Side-chain replacements in a minibinder against a Bacillota DNA helicase

The surface this binder covers on an ATP-dependent DNA helicase from Bacillota is a patch of helices and loops, with exposed hydrophobic side chains among charged ones. The binder has 93 residues and meets it mainly with the second and third of its three helices. All structures and effects on binding described here come from computation, with no experiment behind them.

Target sequence: MTFDFLQKKLKESIQIDSFNKDTLKTLSLYNNTTGYNNTASLLADENNFPGVDIVKFGDDISIIQKRVTIENKSLLKIYEEAIDVFRDYYQYEEIHGVKRKKIEKIPEAAFCEAIANALIHRAWDMESQIRVLMFDDRVEVISPGGLPSGITKEEYLTGMISVLRNRNLANVFYRLGFVEIFGTGIIRIQQLYKEGIKKPEFEVTDNTIKIVLPILKINLSLTEDERKIYELLSKTTLKSMSEIVPYIDFGKSKITKLLKDMVQKGVVEIHGKGKGTKYTRT

Starting binder: GIEDVRRLLDEMRQAVRDFARAYIRDLDDFDLVYSFAEEMLRYFVQLRQIAASFSPDEQREYRRLVQEFYRELQEKLLELAAIYRAWFERRRQ

Predicted starting complex, target first:
């Protein structure tokens, strides 16, 4: 077995003097008597374990726009490659003069926690892939294996329990900073959506755990002036600037600025261009 | 009965405080984190065993007490996770 990728990630994350069998013993991946364990095999540069199967759907579930299977390599590389695919579909850049602004439709941190949770939680005696289903309005991360015997969904959601499935893998992820206090990833996903209109969902069956991450739309507090404009807008009827200005006690330039601010906050949508520009509530 | 649940939850609260104090002294201690998770699982099992024979009134009070503890635990874990994350980012730089 070779561990070039594990060695790379360890050097990036913590200061190590050397990488050898003593390093592997410290990580509980190798024992002088029994050799490499199954966790070591998952982290090896090449292995035969299942990985992650990613599907991007079109306008409905009958349309598959792309399918990517990431397997037979270090679990750490699978983790990073899954995030790269996620970025392709849920991140983009906007150009604002000389600046570029990265837009995360779904927080990358939430996806990182969901995929790390799935990898740690996975019942590695099952041959099924972790599944990542990508929709326009959400991503779903599905890990094979239900809760450990005798644990309730509510107890699982306290955040501590997933680490108990695979201690040795959890240790590696902890040392690399992929997880914090094991299981808090679920709590952190919820926290990242604290201001969101839609919330993450956690679905548990006998055989799977599913984490649903919707597009993050933030319900921000409006200033008094923003509220005056917002109250004139509708979810169903488009409003032009000429339909807003007569009812507002300040100038068009301030109205334009406040509308731009509310579009950026995600509470107002902009439609059309130039003089045909119209606005709705989100 | 329900008094046994209250005693067990108080023990769990003390275990959380003891864990938090020890963890802050050594944020790199995975064995401590893992041992704490095992301890909480054992408490959850004991709680469910006591509650298995509860009447509907007792079940309502049990759920109330346990939900209160879950909120307390989650708040503490988030606090500690933020401390760990800040520490990890400084080390990585």
């Amino acid at each position: 077995m070779t561990f070039d990728f594990l060695q790379k990630k360890l050097k990036e994350s913590i200061q190590i003097d050397s990488f050898n069998k003593d390093t592997l013993k410290t990580l509980s991946l190798y024992n002088n008597t029994t050799g490499y364990n199954n966790t070591a095999s998952l982290l090896a540069d090449e292995n035969n374990f299942p990985g992650v199967d990613i599907v991007k759907f079109g306008d409905d579930i009958s349309i598959i726009q792309k399918r990517v299977t990431i397997e037979n390599k270090s679990l750490l590389k699978i983790y990073e490659e899954a995030i790269d695919v996620f970025r392709d579909y849920y991140q983009y850049e906007e150009i604002h003069g000389v600046k570029r602004k990265k837009i995360e439709k779904i927080p990358e941190a939430a996806f990182c926690e969901a995929i790390a949770n799935a990898l740690i939680h996975r019942a590695w005696d099952m041959e099924s892939q972790i599944r990542v289903l990508m929709f326009d309005d959400r991503v779903e991360v599905i890990s094979p294996g239900g809760l450990p015997s005798g644990i309730t969904k509510e107890e699982y959601l306290t955040g501590m329990i997933s680490v108990l499935r695979n201690r040795n893998l959890a240790n590696v992820f902890y040392r690399l900073g992929f997880v914090e206090i094991f299981g808090t990833g679920i709590i952190r996903i919820q926290q990242l959506y604290k201001e969101g209109i839609k919330k993450p969902e956690f679905e548990v069956t006998d055989n799977t755990i599913k984490i649903v991450l919707p597009i993050l739309k933030i319900n921000l507090s409006l200033t008094e002036d923003e509220r005056k404009i917002y109250e004139l807008l509708s979810k169903t009827t488009l409003k032009s600037m000429s339909e807003i200005v007569p009812y507002i006690d300040f100038g068009k330039s301030k109205i334009t600025k406040l509308l731009k601010d509310m579009v950026q906050k995600g509470v107002v949508e902009i439609h059309g261009k130039g003089k045909g520009t119209k606005y709705t509530r989100t | 009965g329900i008094e046994d649940v209250r005693r067990l939850l108080d023990e769990m609260r003390q275990a959380v405080r003891d864990f938090a104090r020890a963890y802050i002294r050594d944020l790199d201690d995975f064995d401590l984190v893992y041992s704490f998770a095992e301890e909480m699982l054992r408490y959850f099992v004991q709680l469910r065993q006591i509650a298995a024979s509860f009447s509907p009134d007792e079940q309502r009070e049990y759920r109330r007490l346990v939900q209160e503890f879950y909120r307390e635990l989650q708040e503490k874990l988030l606090e500690l996770a933020a401390i760990y994350r800040a520490w990890f980012e400084r080390r990585r730089q």

Each variant is made from, and compared with, the incumbent, the best design so far.

The first variant carries F19->H and V33->I, and it is predicted to bind better than the start. On helix 2, I33 keeps valine's contacts with target I181 and F182, and with an extra carbon it also reaches target Y174. On helix 1, F19 only grazes the target, and H19 makes no lasting contact. Binder Y34 gains hydrogen bonds to target N171 and the R167 backbone, while hydrogen bonds to target Y174 and a salt bridge to target R175 are lost. Fuller hydrophobic packing may outweigh those losses, though neither replacement is tested alone. Both are carried forward.

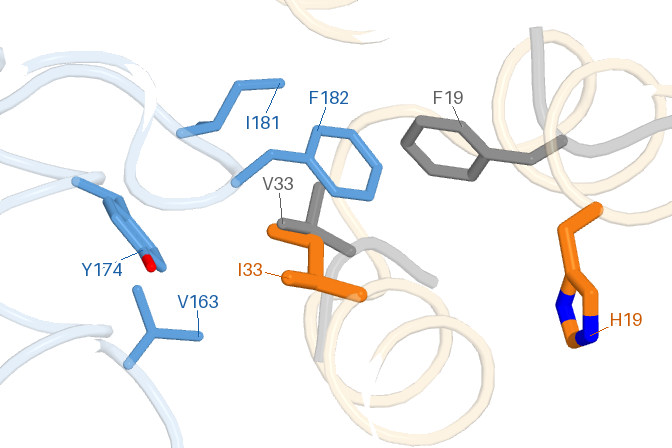
V33->I and F19->H with target Y174, I181 and F182, showing old side chains in gray, new ones in orange and target residues in blue. Only one of the repeated predictions is pictured each time, with dashes for its possible hydrogen bonds; a bond that most other predictions lack is treated as absent in the text.

With L80->K and R92->E, both on helix 3, the design is far less likely to bind, by the model. L80 rests against target F182, whereas lysine finds no steady partner, and E92 only brushes target S13, where arginine packed. Putting a charge in place of a hydrophobic contact is a plausible cause. The incumbent stays.

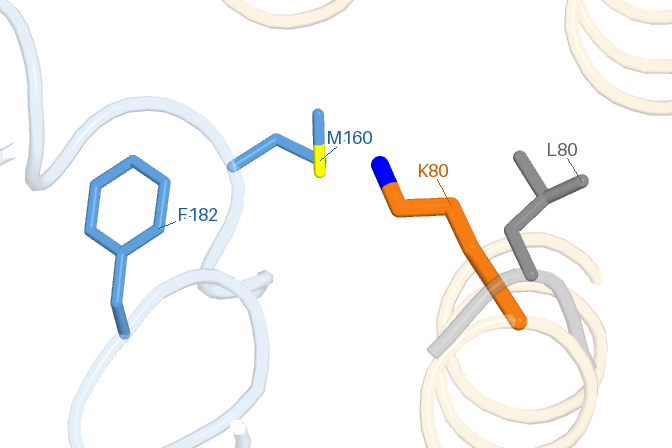
L80->K beside target M160 and F182.

Combining L41->I, Y70->L, Q74->T and R92->E gives a variant predicted to bind worse. I41 and L70 keep their predecessors' partners. On helix 3, the short T74 still touches target I187 but loses glutamine's packing with target T158 and its hydrogen bond to the target L157 backbone. Reach may matter here, although the looser contact at binder position 92 could also contribute.

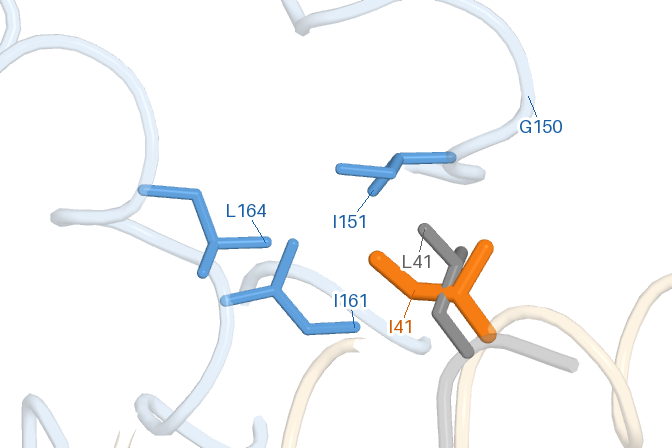
L41->I with target I151, I161 and L164.

Next come Y34->F, Y70->W, L80->I and A81->L, and predicted binding is far worse. Lacking a hydroxyl, F34 cannot keep the hydrogen bonds to target N171 and the R167 backbone. I80 stays on target F182, but the larger W70 shifts from target E154 to E155, and L81 from target T184 to E180. Binder Q74 also loses its backbone hydrogen bond, so both missing polar contacts and added bulk are suspects.

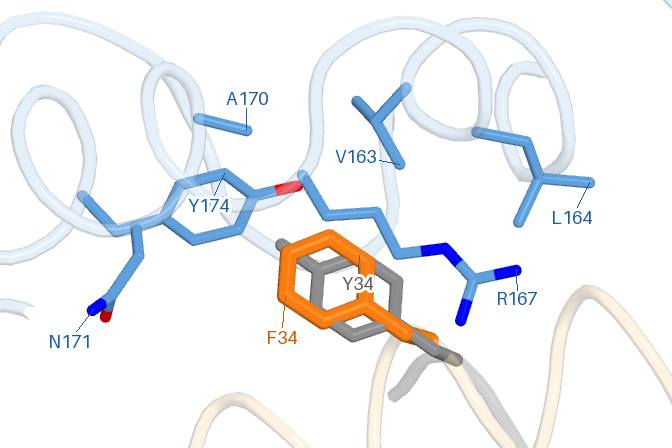
Y34->F among target V163, R167, N171 and Y174.

A variant with Y23->F, I33->T, E68->R and E89->R is predicted to bind far worse. F23 on helix 1 loses target F182, and T33 loses target Y174 while bringing a hydroxyl to a hydrophobic patch. The hydrogen bonds of binder Y34 go too. Thinner packing may explain the drop. Binder positions 68 and 89 have no stable contact before or after, although their charge reversals could act at a distance.

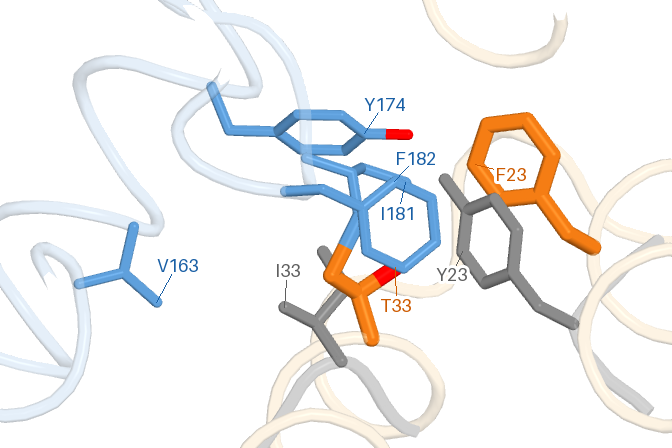
I33->T and Y23->F with target Y174, I181 and F182.

By the model, F36->E, Y70->F, L73->F and R85->I together make binding far less likely. F36 on helix 2 lies against target M160 and F182, while glutamate hardly reaches M160. On helix 3, I85 touches target R188 but cannot replace arginine's salt bridge to target E180. Since F70 and F73 keep the same partners, the lost hydrophobic cover and charge pair seem the likelier causes.

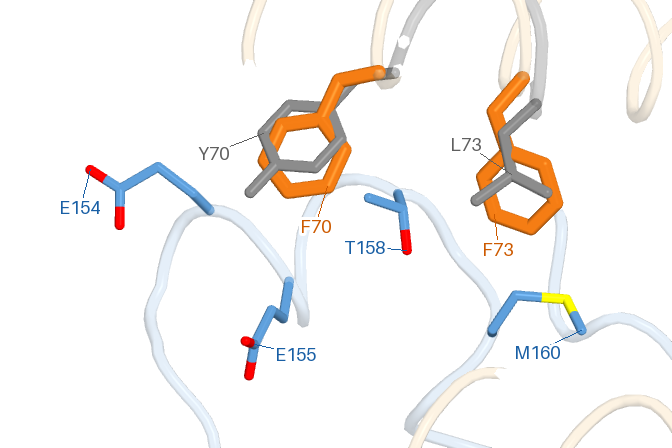
Y70->F and L73->F with target E154, T158 and M160.

The set F30->L, I33->V, L80->Y and F88->L is predicted to bind worse. L30 retains phenylalanine's partners and adds target I181, Y80 remains on target F182, and L88 moves from target L176 and G177 to R175. Returning to V33 gives up its contact with target Y174, which fits the idea that isoleucine's extra carbon is useful. Some packing on target T158, M160 and L164 also disappears, so the cost may be shared.

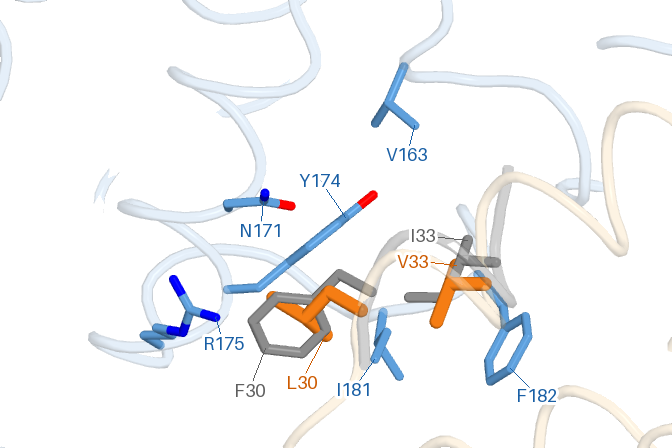
F30->L and I33->V with target N171, Y174, R175 and I181.

With F30->V and R48->F, binding is far less likely by the model. In the incumbent, these residues hold opposite ends of helix 2: F30 lies on target N171, Y174 and R175, while R48 forms a salt bridge with target E155 and a hydrogen bond to the target G150 backbone. Valine offers less surface, and phenylalanine can make neither polar interaction. Both ends may loosen, but the variant cannot be placed reliably on the target, so its contacts are unknown.

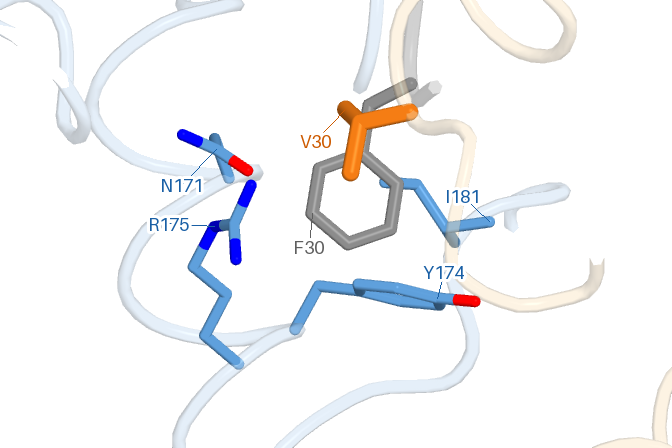
F30->V with target N171, Y174 and R175.

Another variant brings R48->L, Y70->H, L77->M and L78->T, and it is predicted to bind far worse. L48 touches target T152 but forfeits arginine's polar interactions. Along helix 3, H70 makes only glancing contact, M77 trades target M160 for T184, and T78 scarcely reaches target I187 and Q191, where leucine packed. The losses are too widespread to assign to one replacement.

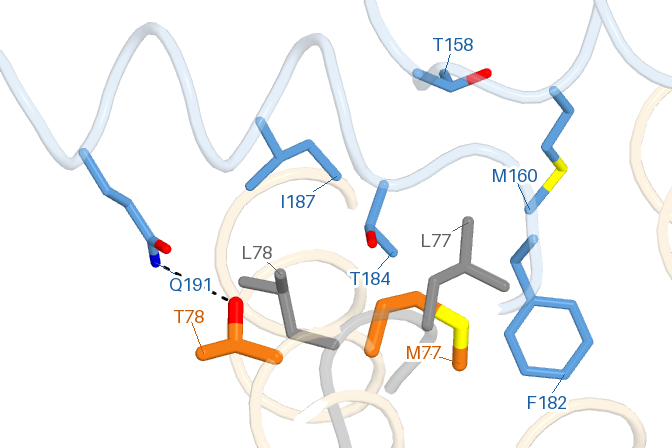
L77->M and L78->T with target M160, F182, T184, I187 and Q191.

With Y34->H, S35->E, F44->N and F88->L, the design is more likely to bind, by the model. On helix 2, N44 keeps phenylalanine's contacts with target E155 and I161 and adds a hydrogen bond to E155, an amide being a natural partner for a carboxylate. H34 covers less surface than tyrosine but preserves the hydrogen bond to target N171. Binder position 35 remains without a steady partner, and L88 touches the target only lightly. Elsewhere, binder E38, Y84 and R91 gain packing on target R167, Y174 and I14, respectively. Better polar matching may account for the gain, though no replacement is isolated. All four enter the new incumbent.

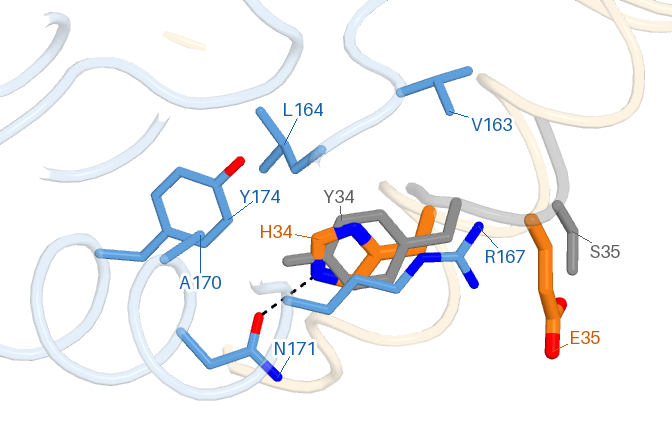
Y34->H and S35->E with target V163, L164, R167 and N171.

Adding Y23->F, E38->V, Y70->D and Q74->K to this incumbent makes predicted binding worse. F23 packs as tyrosine does, but V38 loses the salt bridge to target R167, and K74 loses a hydrogen bond to the target T158 backbone. D70 gives up the ring's packing on target E154 and T158 and brings a negative charge toward an acidic area. Any of these three could contribute.

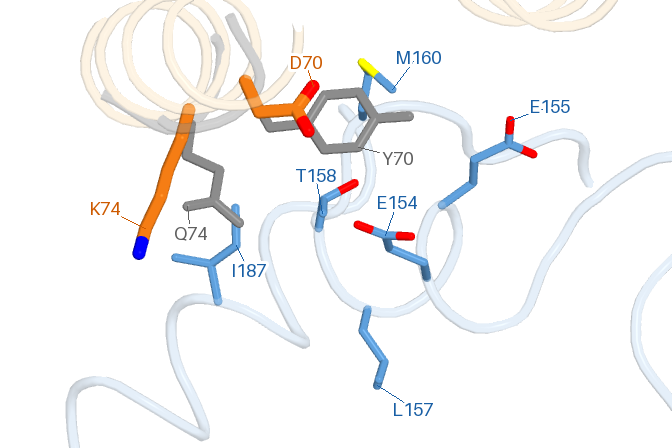
Q74->K and Y70->D with target E154, T158 and I187.

The pair F69->L and Y84->L is predicted to bind far worse. On helix 3, Y84 packs against target Y174 and I181 and hydrogen bonds to the Y174 backbone, whereas leucine keeps only the I181 contact. Binder N44 also loses its hydrogen bond. The missing tyrosine is the more visible explanation, but binder position 69, which has no steady target contact, might affect the binder's own fold.

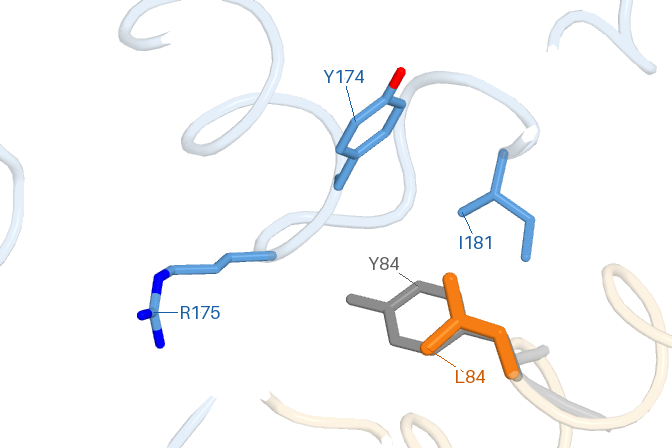
Y84->L with target Y174, R175 and I181.

Introducing M40->E, Y70->R, R85->V and R92->I leaves the design far less likely to bind, by the model. No dependable arrangement of the complex emerges, so only the old contacts offer clues. Valine cannot reproduce the salt bridge from binder R85 to target E180, and E40 puts a charge where methionine skims target M160 and I161. The contacts of binder Y70 with target E154 and T158, and of binder R92 with target S13 and L176, may suffer too.

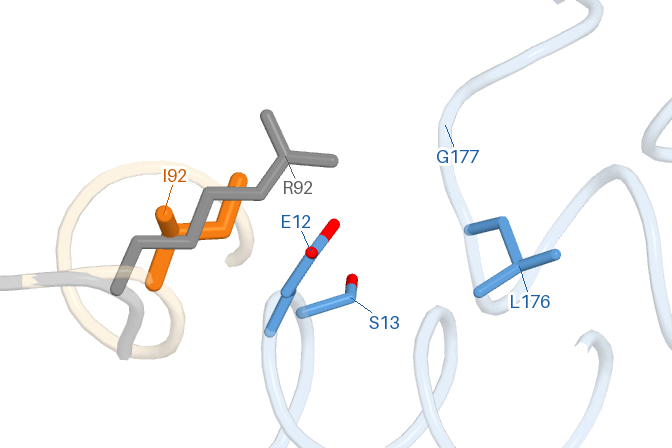
R92->I, with the variant laid onto the earlier design's pose, near target S13, L176 and G177.

For I33->M with R48->W, predicted binding is far worse. This complex is also too uncertain for its contacts to be read. Flexible methionine may fit target Y174, I181 and F182 less snugly than branched isoleucine, and tryptophan cannot form a salt bridge with target E155. Every variant lacking binder R48 fares far worse, although each has other replacements as well.

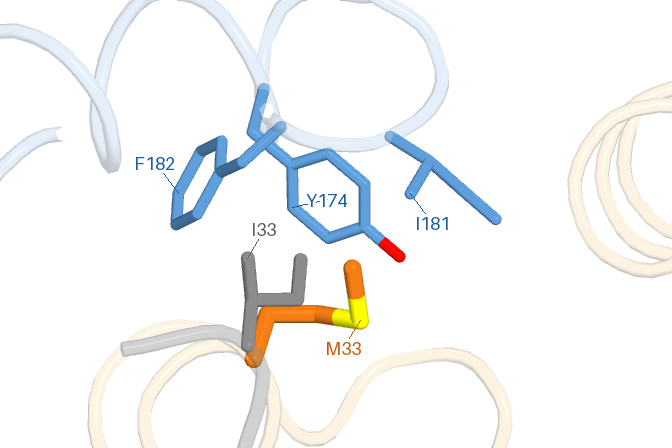
I33->M with target Y174, I181 and F182.

The best design overall carries F19->H, V33->I, Y34->H, S35->E, F44->N and F88->L. It is predicted to bind far better than the start, and its interface is modelled with confidence.

Final binder: GIEDVRRLLDEMRQAVRDHARAYIRDLDDFDLIHEFAEEMLRYNVQLRQIAASFSPDEQREYRRLVQEFYRELQEKLLELAAIYRAWLERRRQ

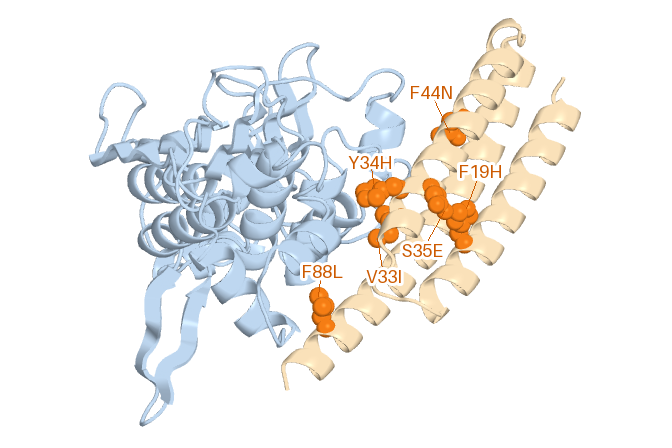
The whole final complex, with the target in pale blue, the binder in pale orange and side chains that differ from the start as orange spheres.

For this target, the predictions favor hydrophobic cover over target Y174, I181 and F182, supplied by binder Y23, F30, I33, F36, L77 and L80. Isoleucine appears to suit binder position 33, and a tyrosine at 84 offers both a ring and a hydrogen bond to the target backbone. Binder Y70 and L78 extend the packing to target T158 and I187.

Around that center, they favor matched polar partners: binder R48 and N44 for target E155, binder E38 for target R167, binder R85 for target E180, a hydrogen-bonding ring at binder position 34 for target N171, and a glutamine at 74 long enough to reach the target backbone. Because replacements are tested in groups, each preference is an inference. Taken together, they argue against putting charged or small polar side chains on the hydrophobic patch, and against trading salt bridges and hydrogen bonds at its rim for hydrophobic side chains.